Side-chain swaps in a minibinder against an anti-anti-sigma factor

The target was an anti-anti-sigma factor from Chitinivorax.

Target sequence: MQIRTERSDRKMKLILAGYFTFDAYREFKNQYTPLLESGDFSELEIDLGQVEYLDSSALGMLLLLRERMDNKPVVLSNAQGTVKQVLEVANFHHLFTMR

Starting binder sequence: SEEEEEKRRKLLREILDELKRIFRRVGGPSKRARKLIEAAEKTEDEEDIIRYALYFLGYLADAVSDNDDDLEEDRKLVKKLSDQLEEEIIKENQ

Predicted structure:
Amino acid sequence: MQIRTERSDRKMKLILAGYFTFDAYREFKNQYTPLLESGDFSELEIDLGQVEYLDSSALGMLLLLRERMDNKPVVLSNAQGTVKQVLEVANFHHLFTMR
Amino acid sequence: SEEEEEKRRKLLREILDELKRIFRRVGGPSKRARKLIEAAEKTEDEEDIIRYALYFLGYLADAVSDNDDDLEEDRKLVKKLSDQLEEEIIKENQ
């Protein structure tokens, strides 16, 4: 899985591409951990538009990220096809802002 | 049917219980870990069972992702449970 980081003011964006699965955890954590440690942001967006597949482990990783963000909003954006369907099945639209 | 729903809920409970067992072994004795385990034991609703199973899966992915060869068997088991949980989540929406 490939991850790019973009920043606009106090809003941070992680752009994920490929397969968001169990084996991607270390890369995903390594990208967001410095953002959490800095504390200099108000929102984190996870752009899923180029994610072809995610599994149950990815869902769990997103829940853990949400917990670690405390009360700062986490946005899941651009989910397509099967990825969007899995997020909706897991009721993530009740836990995250999805756009 | 009620019979199929009960069977599915039992399978989800078994997955959650296996994830909890691994987490007790590798997650360490912390206040947060104890709270998570206690909350999961009180859960009876299927949506809540799935949600707690996903929480444990996230914590376990974190706990077993280190470059420690002693964790290899735990990583395999967690990945297997991840696949089983996904299968049940997808089935619910068929």
């Amino acid at each position: 899985m490939q991850i790019r980081t973009e920043r606009s003011d106090r809003k941070m964006k992680l752009i994920l591409a490929g397969y968001f699965t169990f084996d991607a955890y270390r890369e995903f954590k390594n990208q967001y951990t410095p953002l959490l440690e800095s504390g200099d942001f108000s929102e984190l967006e996870i752009d899923l538009g180029q994610v072809e597949y995610l599994d149950s482990s990815a869902l769990g990783m997103l829940l853990l990220l949400r917990e670690r963000m405390d009360n700062k909003p986490v946005v899941l954006s651009n989910a397509q096809g099967t990825v969007k369907q899995v997020l909706e099945v897991a009721n993530f639209h009740h836990l995250f802002t999805m756009r | 049917s009620e019979e199929e729903e009960e069977k599915r809920r039992k399978l989800l409970r078994e997955i959650l219980d296996e994830l909890k067992r691994i987490f007790r072994r590798v997650g360490g004795p912390s206040k947060r870990a104890r709270k998570l385990i206690e909350a999961a034991e009180k859960t009876e609703d299927e949506e809540d069972i799935i949600r707690y199973a996903l929480y444990f899966l996230g914590y376990l992915a974190d706990a077993v992702s280190d470059n420690d060869d002693d964790l290899e068997e735990d990583r395999k088991l967690v990945k297997k449970l991840s696949d089983q949980l996904e299968e049940e989540i997808i089935k619910e929406n068929q």

All structures here were computed, and every binding outcome is a prediction from those modelled complexes rather than a measurement.

The first step, E47Q in the binder's third helix, left the modelled interface about as good as before. Glu47 had formed a hydrogen bond with the target's Asn91, whereas the uncharged Gln47 only grazed Val89, Ala90 and Asn91. That bond apparently counted for little, and the starting design remained the incumbent, the best design so far.

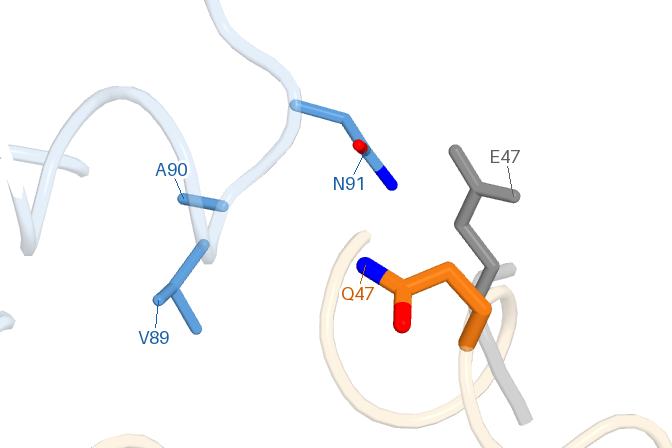
E47Q beside the target's Val89, Ala90 and Asn91, with the old side chain in gray, the new one in orange and target residues in blue. Here and below, any dashes link polar atoms that lie close in one sampled model; a bond that most other predictions lack is treated as absent in the text.

K7R+D62E made the binder neither more nor less likely to bind, by the model. Position 7, in the first helix, had no lasting target contact with either side chain. In the third helix, Asp62 had hydrogen-bonded to the target's Tyr25 and formed salt bridges with Lys29 and Arg68. The longer Glu62 kept the negative charge and these interactions, which probably explains the tie. Neither swap was kept.

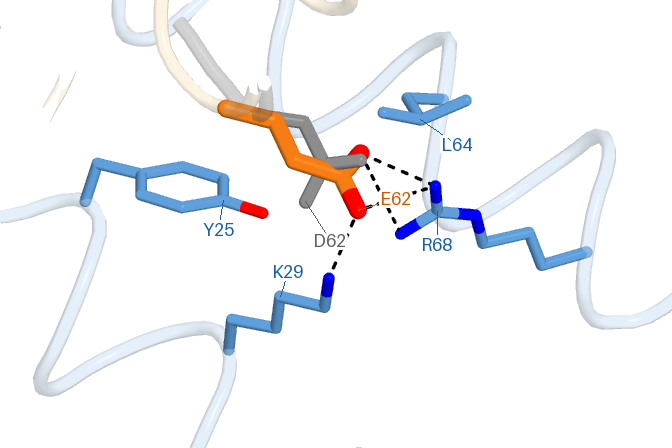
D62E with the target's Tyr25, Lys29, Leu64 and Arg68.

With Y59E+I89Q, the modelled interface again held level, and the incumbent stayed. Tyr59, in the third helix, had lain against the target's Leu64 and hydrogen-bonded to Glu67; Glu59 merely brushed Leu64. In the fourth helix, Gln89 traded the isoleucine's nonpolar contact with the target's Val89 for a hydrogen bond to Ser56. The binder's Arg32 also came against Glu67, so gains may have offset losses.

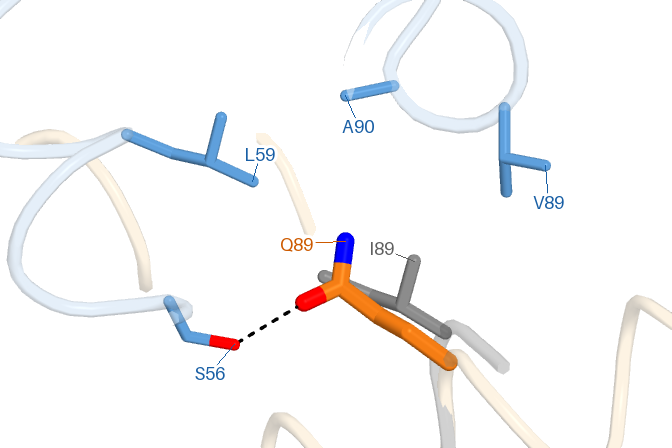
I89Q with the target's Ser56, Leu59, Val89 and Ala90.

D62I+N93E made the binder far less likely to bind, by the model, and was discarded. Ile62 touched the target's Lys29 but, lacking charge and polar atoms, could preserve neither the salt bridges nor the bond to Tyr25. The binder's Ala61 also lost touch with Tyr25. Glu93, at the end of the fourth helix, met the target's Val89 as Asn93 had. The lost polar contacts may have mattered in this setting, but the added charge at 93 could also have contributed.

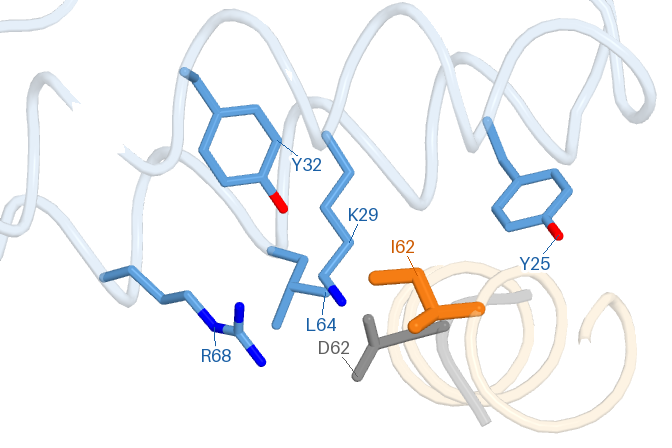
D62I with the target's Tyr25, Lys29, Tyr32, Leu64 and Arg68.

The modelled interface deteriorated with D62Y+I89K. Tyr62 lay against the target's Lys29, Leu64 and Arg68 and hydrogen-bonded to Lys29 and Arg68, but gave up the aspartate's salt bridges and its hold on Tyr25. Lys89 left the target's Val89 for a hydrogen bond with Ser56. New contacts nearby, including a salt bridge from the binder's Asp66 to Lys29, evidently did not compensate, and the pair was dropped.

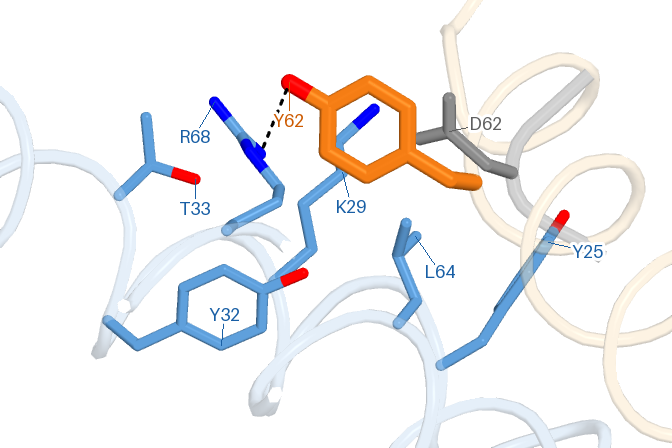
D62Y with the target's Tyr25, Lys29, Tyr32, Thr33, Leu64 and Arg68.

After L54V+D62S, the binder was much less likely to bind, by the model. Leu54, in the third helix, had reached the target's Ser56, Leu59 and Leu63, and the shorter valine fell short of Ser56. Ser62 kept the hydrogen bond to Tyr25 but lost the salt bridges. Looser nonpolar packing, lost charge pairing or both could have been responsible. The incumbent was unchanged.

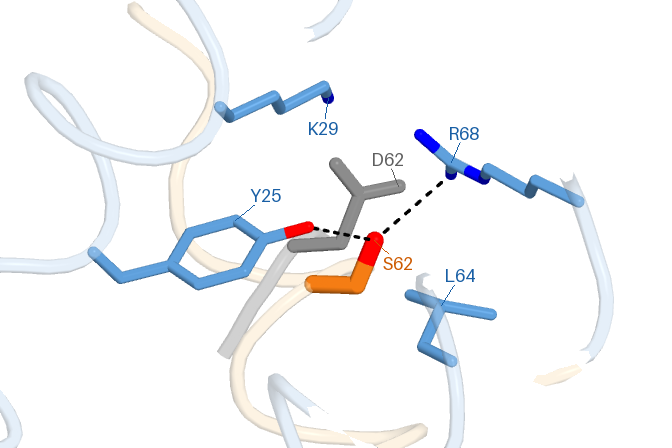
D62S with the target's Tyr25, Lys29, Leu64 and Arg68.

E47Q+E92M improved the modelled interface and became the incumbent. This time Gln47 retained the hydrogen bond to the target's Asn91. Glu92, in the fourth helix, had made no lasting contact, whereas Met92 settled against the target's Val89. Because E47Q alone had made no difference, the gain probably came from this flexible, nonpolar side chain covering a nonpolar surface, perhaps with help from Gln47.

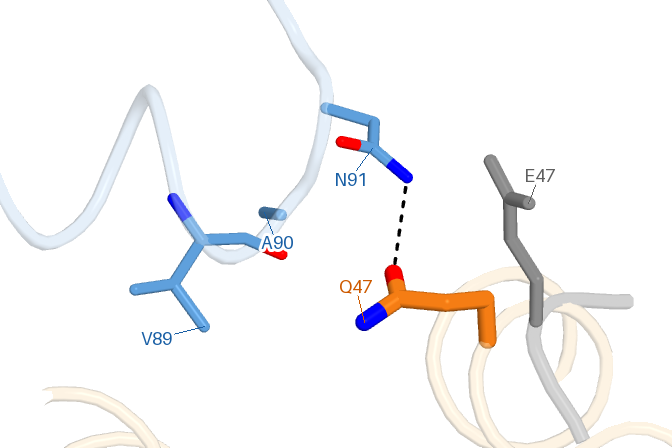
E47Q with the target's Val89, Ala90 and Asn91.

A61V, in the third helix, made the binder more likely to bind, by the model, and was carried forward. Like the alanine, Val61 rested against the target's Phe22 and Tyr25, and its extra methyl groups presumably filled the space beside those rings more fully. The binder's Leu57 also reached the target's Ser57, and Ser65 gained a backbone hydrogen bond with Arg26. The gain came despite lost contacts from the binder's Arg75 to Phe22 and from Lys79 to Asp23.

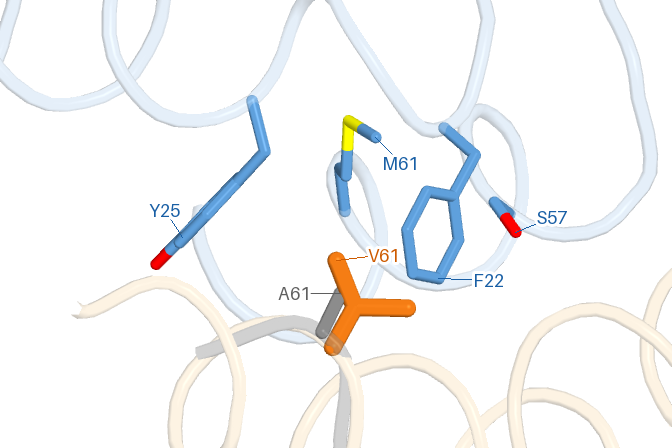
A61V with the target's Phe22, Tyr25, Ser57 and Met61.

R32K+S65D brought no appreciable change in the modelled interface and was not retained. In the second helix, Lys32 formed the same salt bridge with the target's Glu67 as Arg32 had. Asp65, at the end of the third helix, stayed against Tyr25 and exchanged a backbone hydrogen bond with Arg26 for a salt bridge. Exposed charge pairs often add little, since both partners interact well with water.

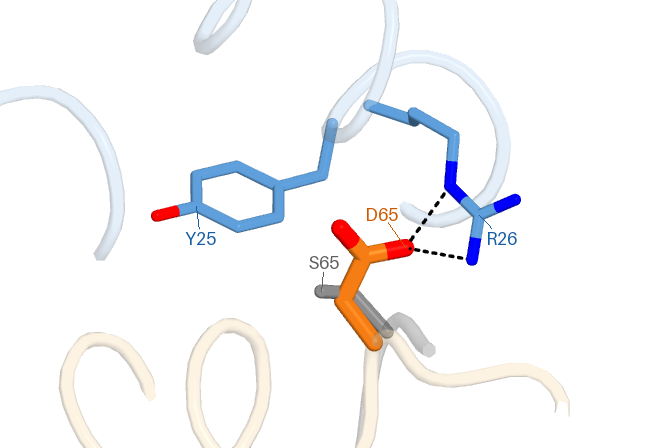
S65D with the target's Tyr25 and Arg26.

With L54Y+G58A, the modelled interface deteriorated sharply, and the incumbent stood. Tyr54 kept the leucine's contacts with the target's Ser56 and Leu59 and added Leu63 and Ala90. One helical turn along, Gly58 had only skirted Gly60, Met61 and Leu64, while Ala58 pressed against Gly60. These added contacts do not explain the decline. One possibility is crowding, since a glycine facing a glycine lets helices approach closely and extra bulk could hold them apart.

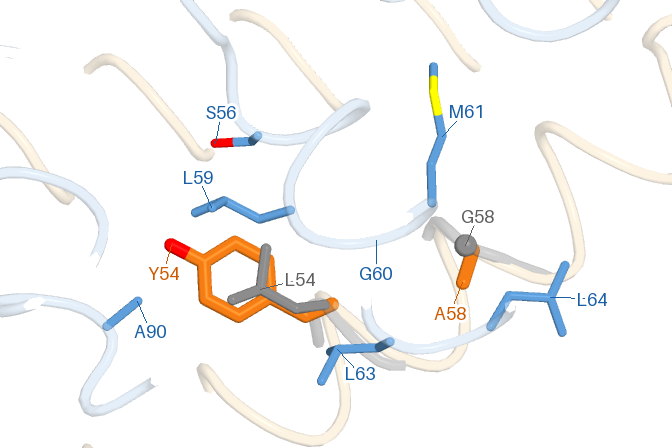
L54Y+G58A with the target's Ser56, Leu59, Gly60, Met61, Leu63, Leu64 and Ala90.

R32K+E86T yielded a binder more likely to bind, by the model, and this became the incumbent. Lys32 preserved the salt bridge to the target's Glu67. Glu86, in the fourth helix, had hydrogen-bonded to Tyr53 but placed its negative charge close to the target's Asp55. The neutral Thr86 gave up Tyr53, stayed against Asp55 and bonded more extensively with Ser56. Relief of repulsion and a better polar fit are plausible causes, although the binder's Asp83 now lay near Asp55 and the threonine was never tested alone.

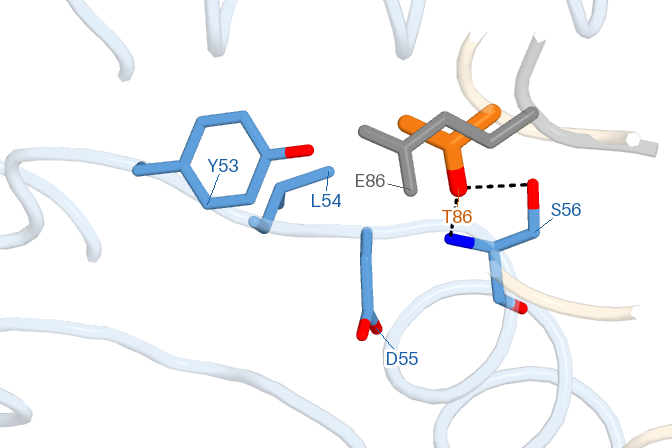
E86T with the target's Tyr53, Leu54, Asp55 and Ser56.

The modelled interface was no better or worse for S65D+S82V, so the pair was set aside. Asp65 again formed a salt bridge with the target's Arg26. In the fourth helix, Ser82 had hydrogen-bonded to both the side chain and backbone of the target's Ser57. Val82 instead leaned against Asp55 and Ser57 and made a backbone hydrogen bond with Ser56, apparently an even exchange.

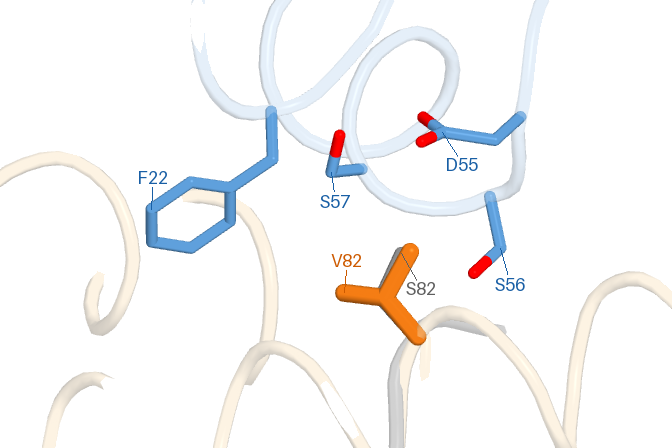
S82V with the target's Phe22, Asp55, Ser56 and Ser57.

S65D+I89L left the binder about as likely to bind, by the model, and the incumbent remained. Ile89 had sat against the target's Val86 and Val89, but the differently branched leucine made only glancing contact there. Asp65 paired with Arg26, and the binder's Val61 reached the target's Met61, so any cost of the looser fit was small or masked.

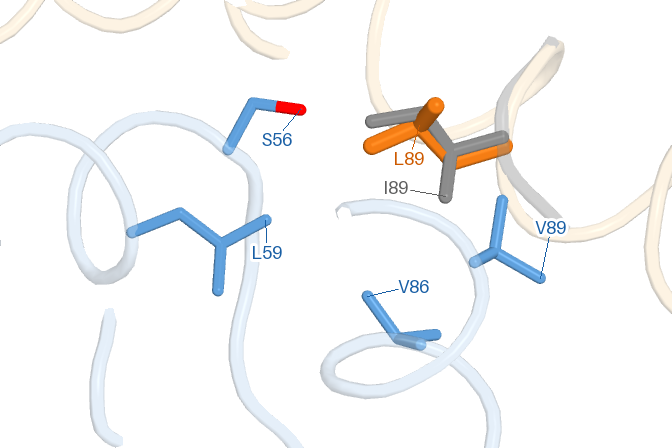
I89L with the target's Ser56, Leu59, Val86 and Val89.

R51M+S82V also left the modelled interface essentially level and was not adopted. In the third helix, Arg51 had touched the target's Leu95, while Met51 lay against Leu63 instead. Val82 again replaced the hydrogen bonds to Ser57 with packing and a backbone bond to Ser56, and the binder's Gln47 lost its bond to Asn91. Contacts shifted without an evident net benefit.

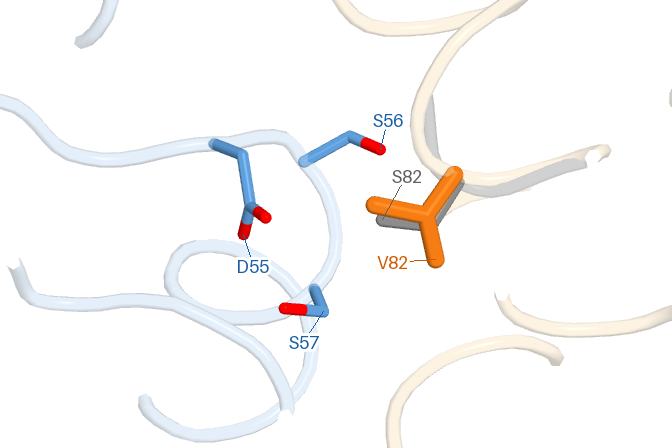
S82V with the target's Asp55, Ser56 and Ser57.

By the model, D62S+R75F was about as likely to bind as the incumbent, which was kept. Ser62 held the target's Tyr25 but lost Leu64 and the salt bridges. The binder's nearby Asp66 took up interactions with Tyr25 and Lys29, and Phe75, in the fourth helix, rested against the target's Phe22, which Arg75 had scarcely reached. These gains may have compensated. The tie showed that Asp62 was not indispensable and cast more suspicion on L54V in the earlier pairing, though the background had changed.

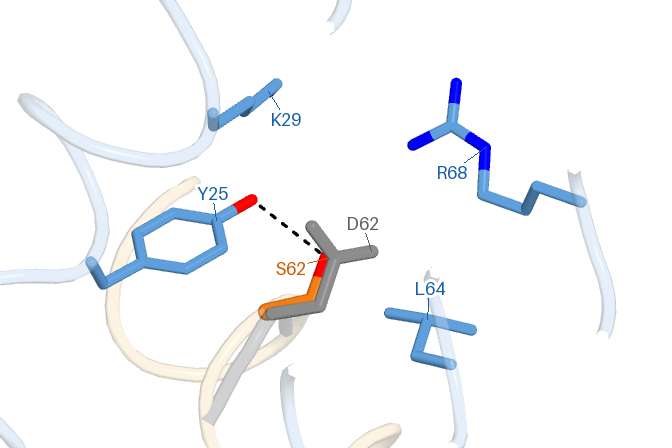
D62S with the target's Tyr25, Lys29, Leu64 and Arg68.

With D66E+L85Q, the modelled interface neither improved nor deteriorated, and both swaps were dropped. Position 66, in the loop after the third helix, only brushed the target's Arg26 with either acid. In the fourth helix, Gln85 met the target's Ser56 as Leu85 had, suggesting that this contact did not require a strictly nonpolar side chain.

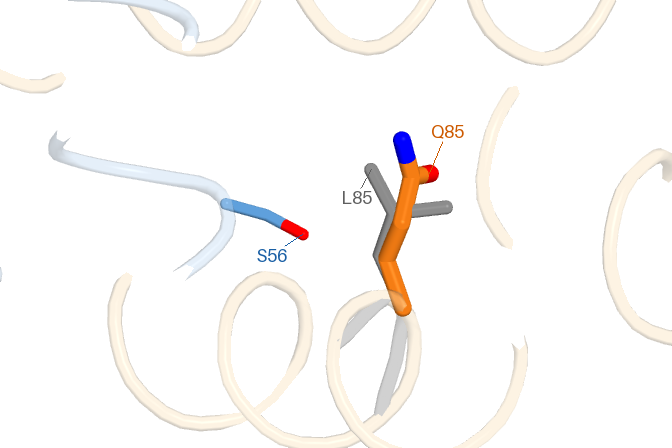
L85Q with the target's Ser56.

S65D alone made no clear difference to the modelled interface, and the incumbent stayed. Asp65 kept the serine's contact with the target's Tyr25 and added the salt bridge to Arg26, which also gained a hydrogen bond from the binder's Asn67. The swap had now repeatedly produced a well-matched charge pair without a predicted benefit.

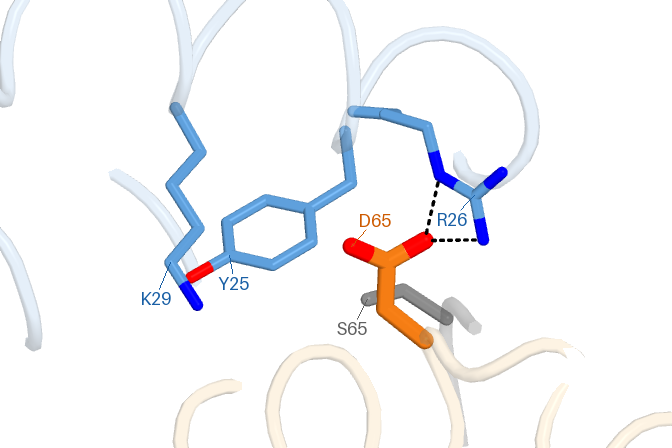
S65D with the target's Tyr25, Arg26 and Lys29.

Y55M+D62I gave a binder roughly as likely to bind as the incumbent, by the model, and was not kept. In the third helix, Met55 all but lost the tyrosine's contact with the target's Leu63, though the binder's Leu54 moved against that residue. Ile62 again gave up the aspartate's polar interactions and touched only Lys29, while Ser65 gained a backbone hydrogen bond with Tyr25. The contacts do not settle why Ile62 was tolerated here. The intervening swaps may have made the interface less reliant on Asp62, or N93E may have driven the earlier decline.

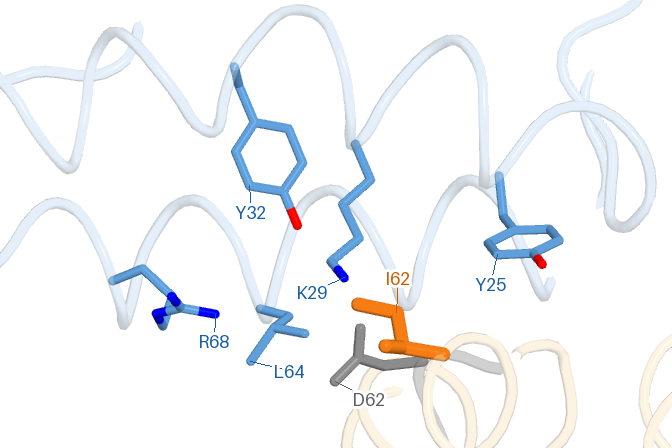
D62I with the target's Tyr25, Lys29, Tyr32, Leu64 and Arg68.

The best design overall carried R32K+E47Q+A61V+E86T+E92M. By the model, it was far more likely to bind than the starting design, and its interface was predicted with confidence.

Final binder sequence: SEEEEEKRRKLLREILDELKRIFRRVGGPSKKARKLIEAAEKTEDEQDIIRYALYFLGYLVDAVSDNDDDLEEDRKLVKKLSDQLTEEIIKMNQ

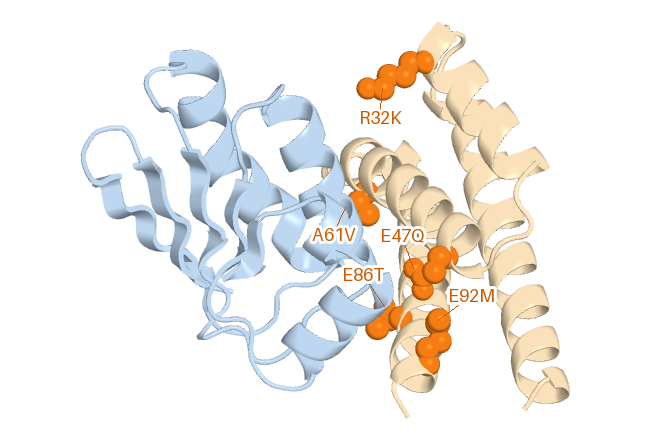
The whole final complex, with the target in pale blue, the binder in pale orange and side chains that differ from the start as orange spheres.

Against this target, the predictions favored close nonpolar packing from the binder's third and fourth helices. Valine at binder position 61, against the target's Phe22 and Tyr25, was the only gain isolated by a single swap. Methionine at 92, joining Ile89 against the target's Val89, probably helped too. Leucine at 54, facing Ser56 and Leu59, and glycine at 58, facing Gly60, seemed best left alone, since pairs that shrank the former or enlarged both fared far worse in the model.

Among polar contacts, the predictions favored a small, neutral, hydrogen-bonding residue such as threonine at binder position 86, beside the target's Asp55 and Ser56, over a glutamate that brought like charges together. The best design also kept a positive residue at 32 for the target's Glu67 and glutamine at 47 for Asn91. An acid at 62 was the safest choice facing Tyr25, Lys29 and Arg68, although later designs tolerated its loss. Positions 65, 82 and 85 accepted the alternatives tried, and an extra salt bridge to the target's Arg26 earned no predicted advantage.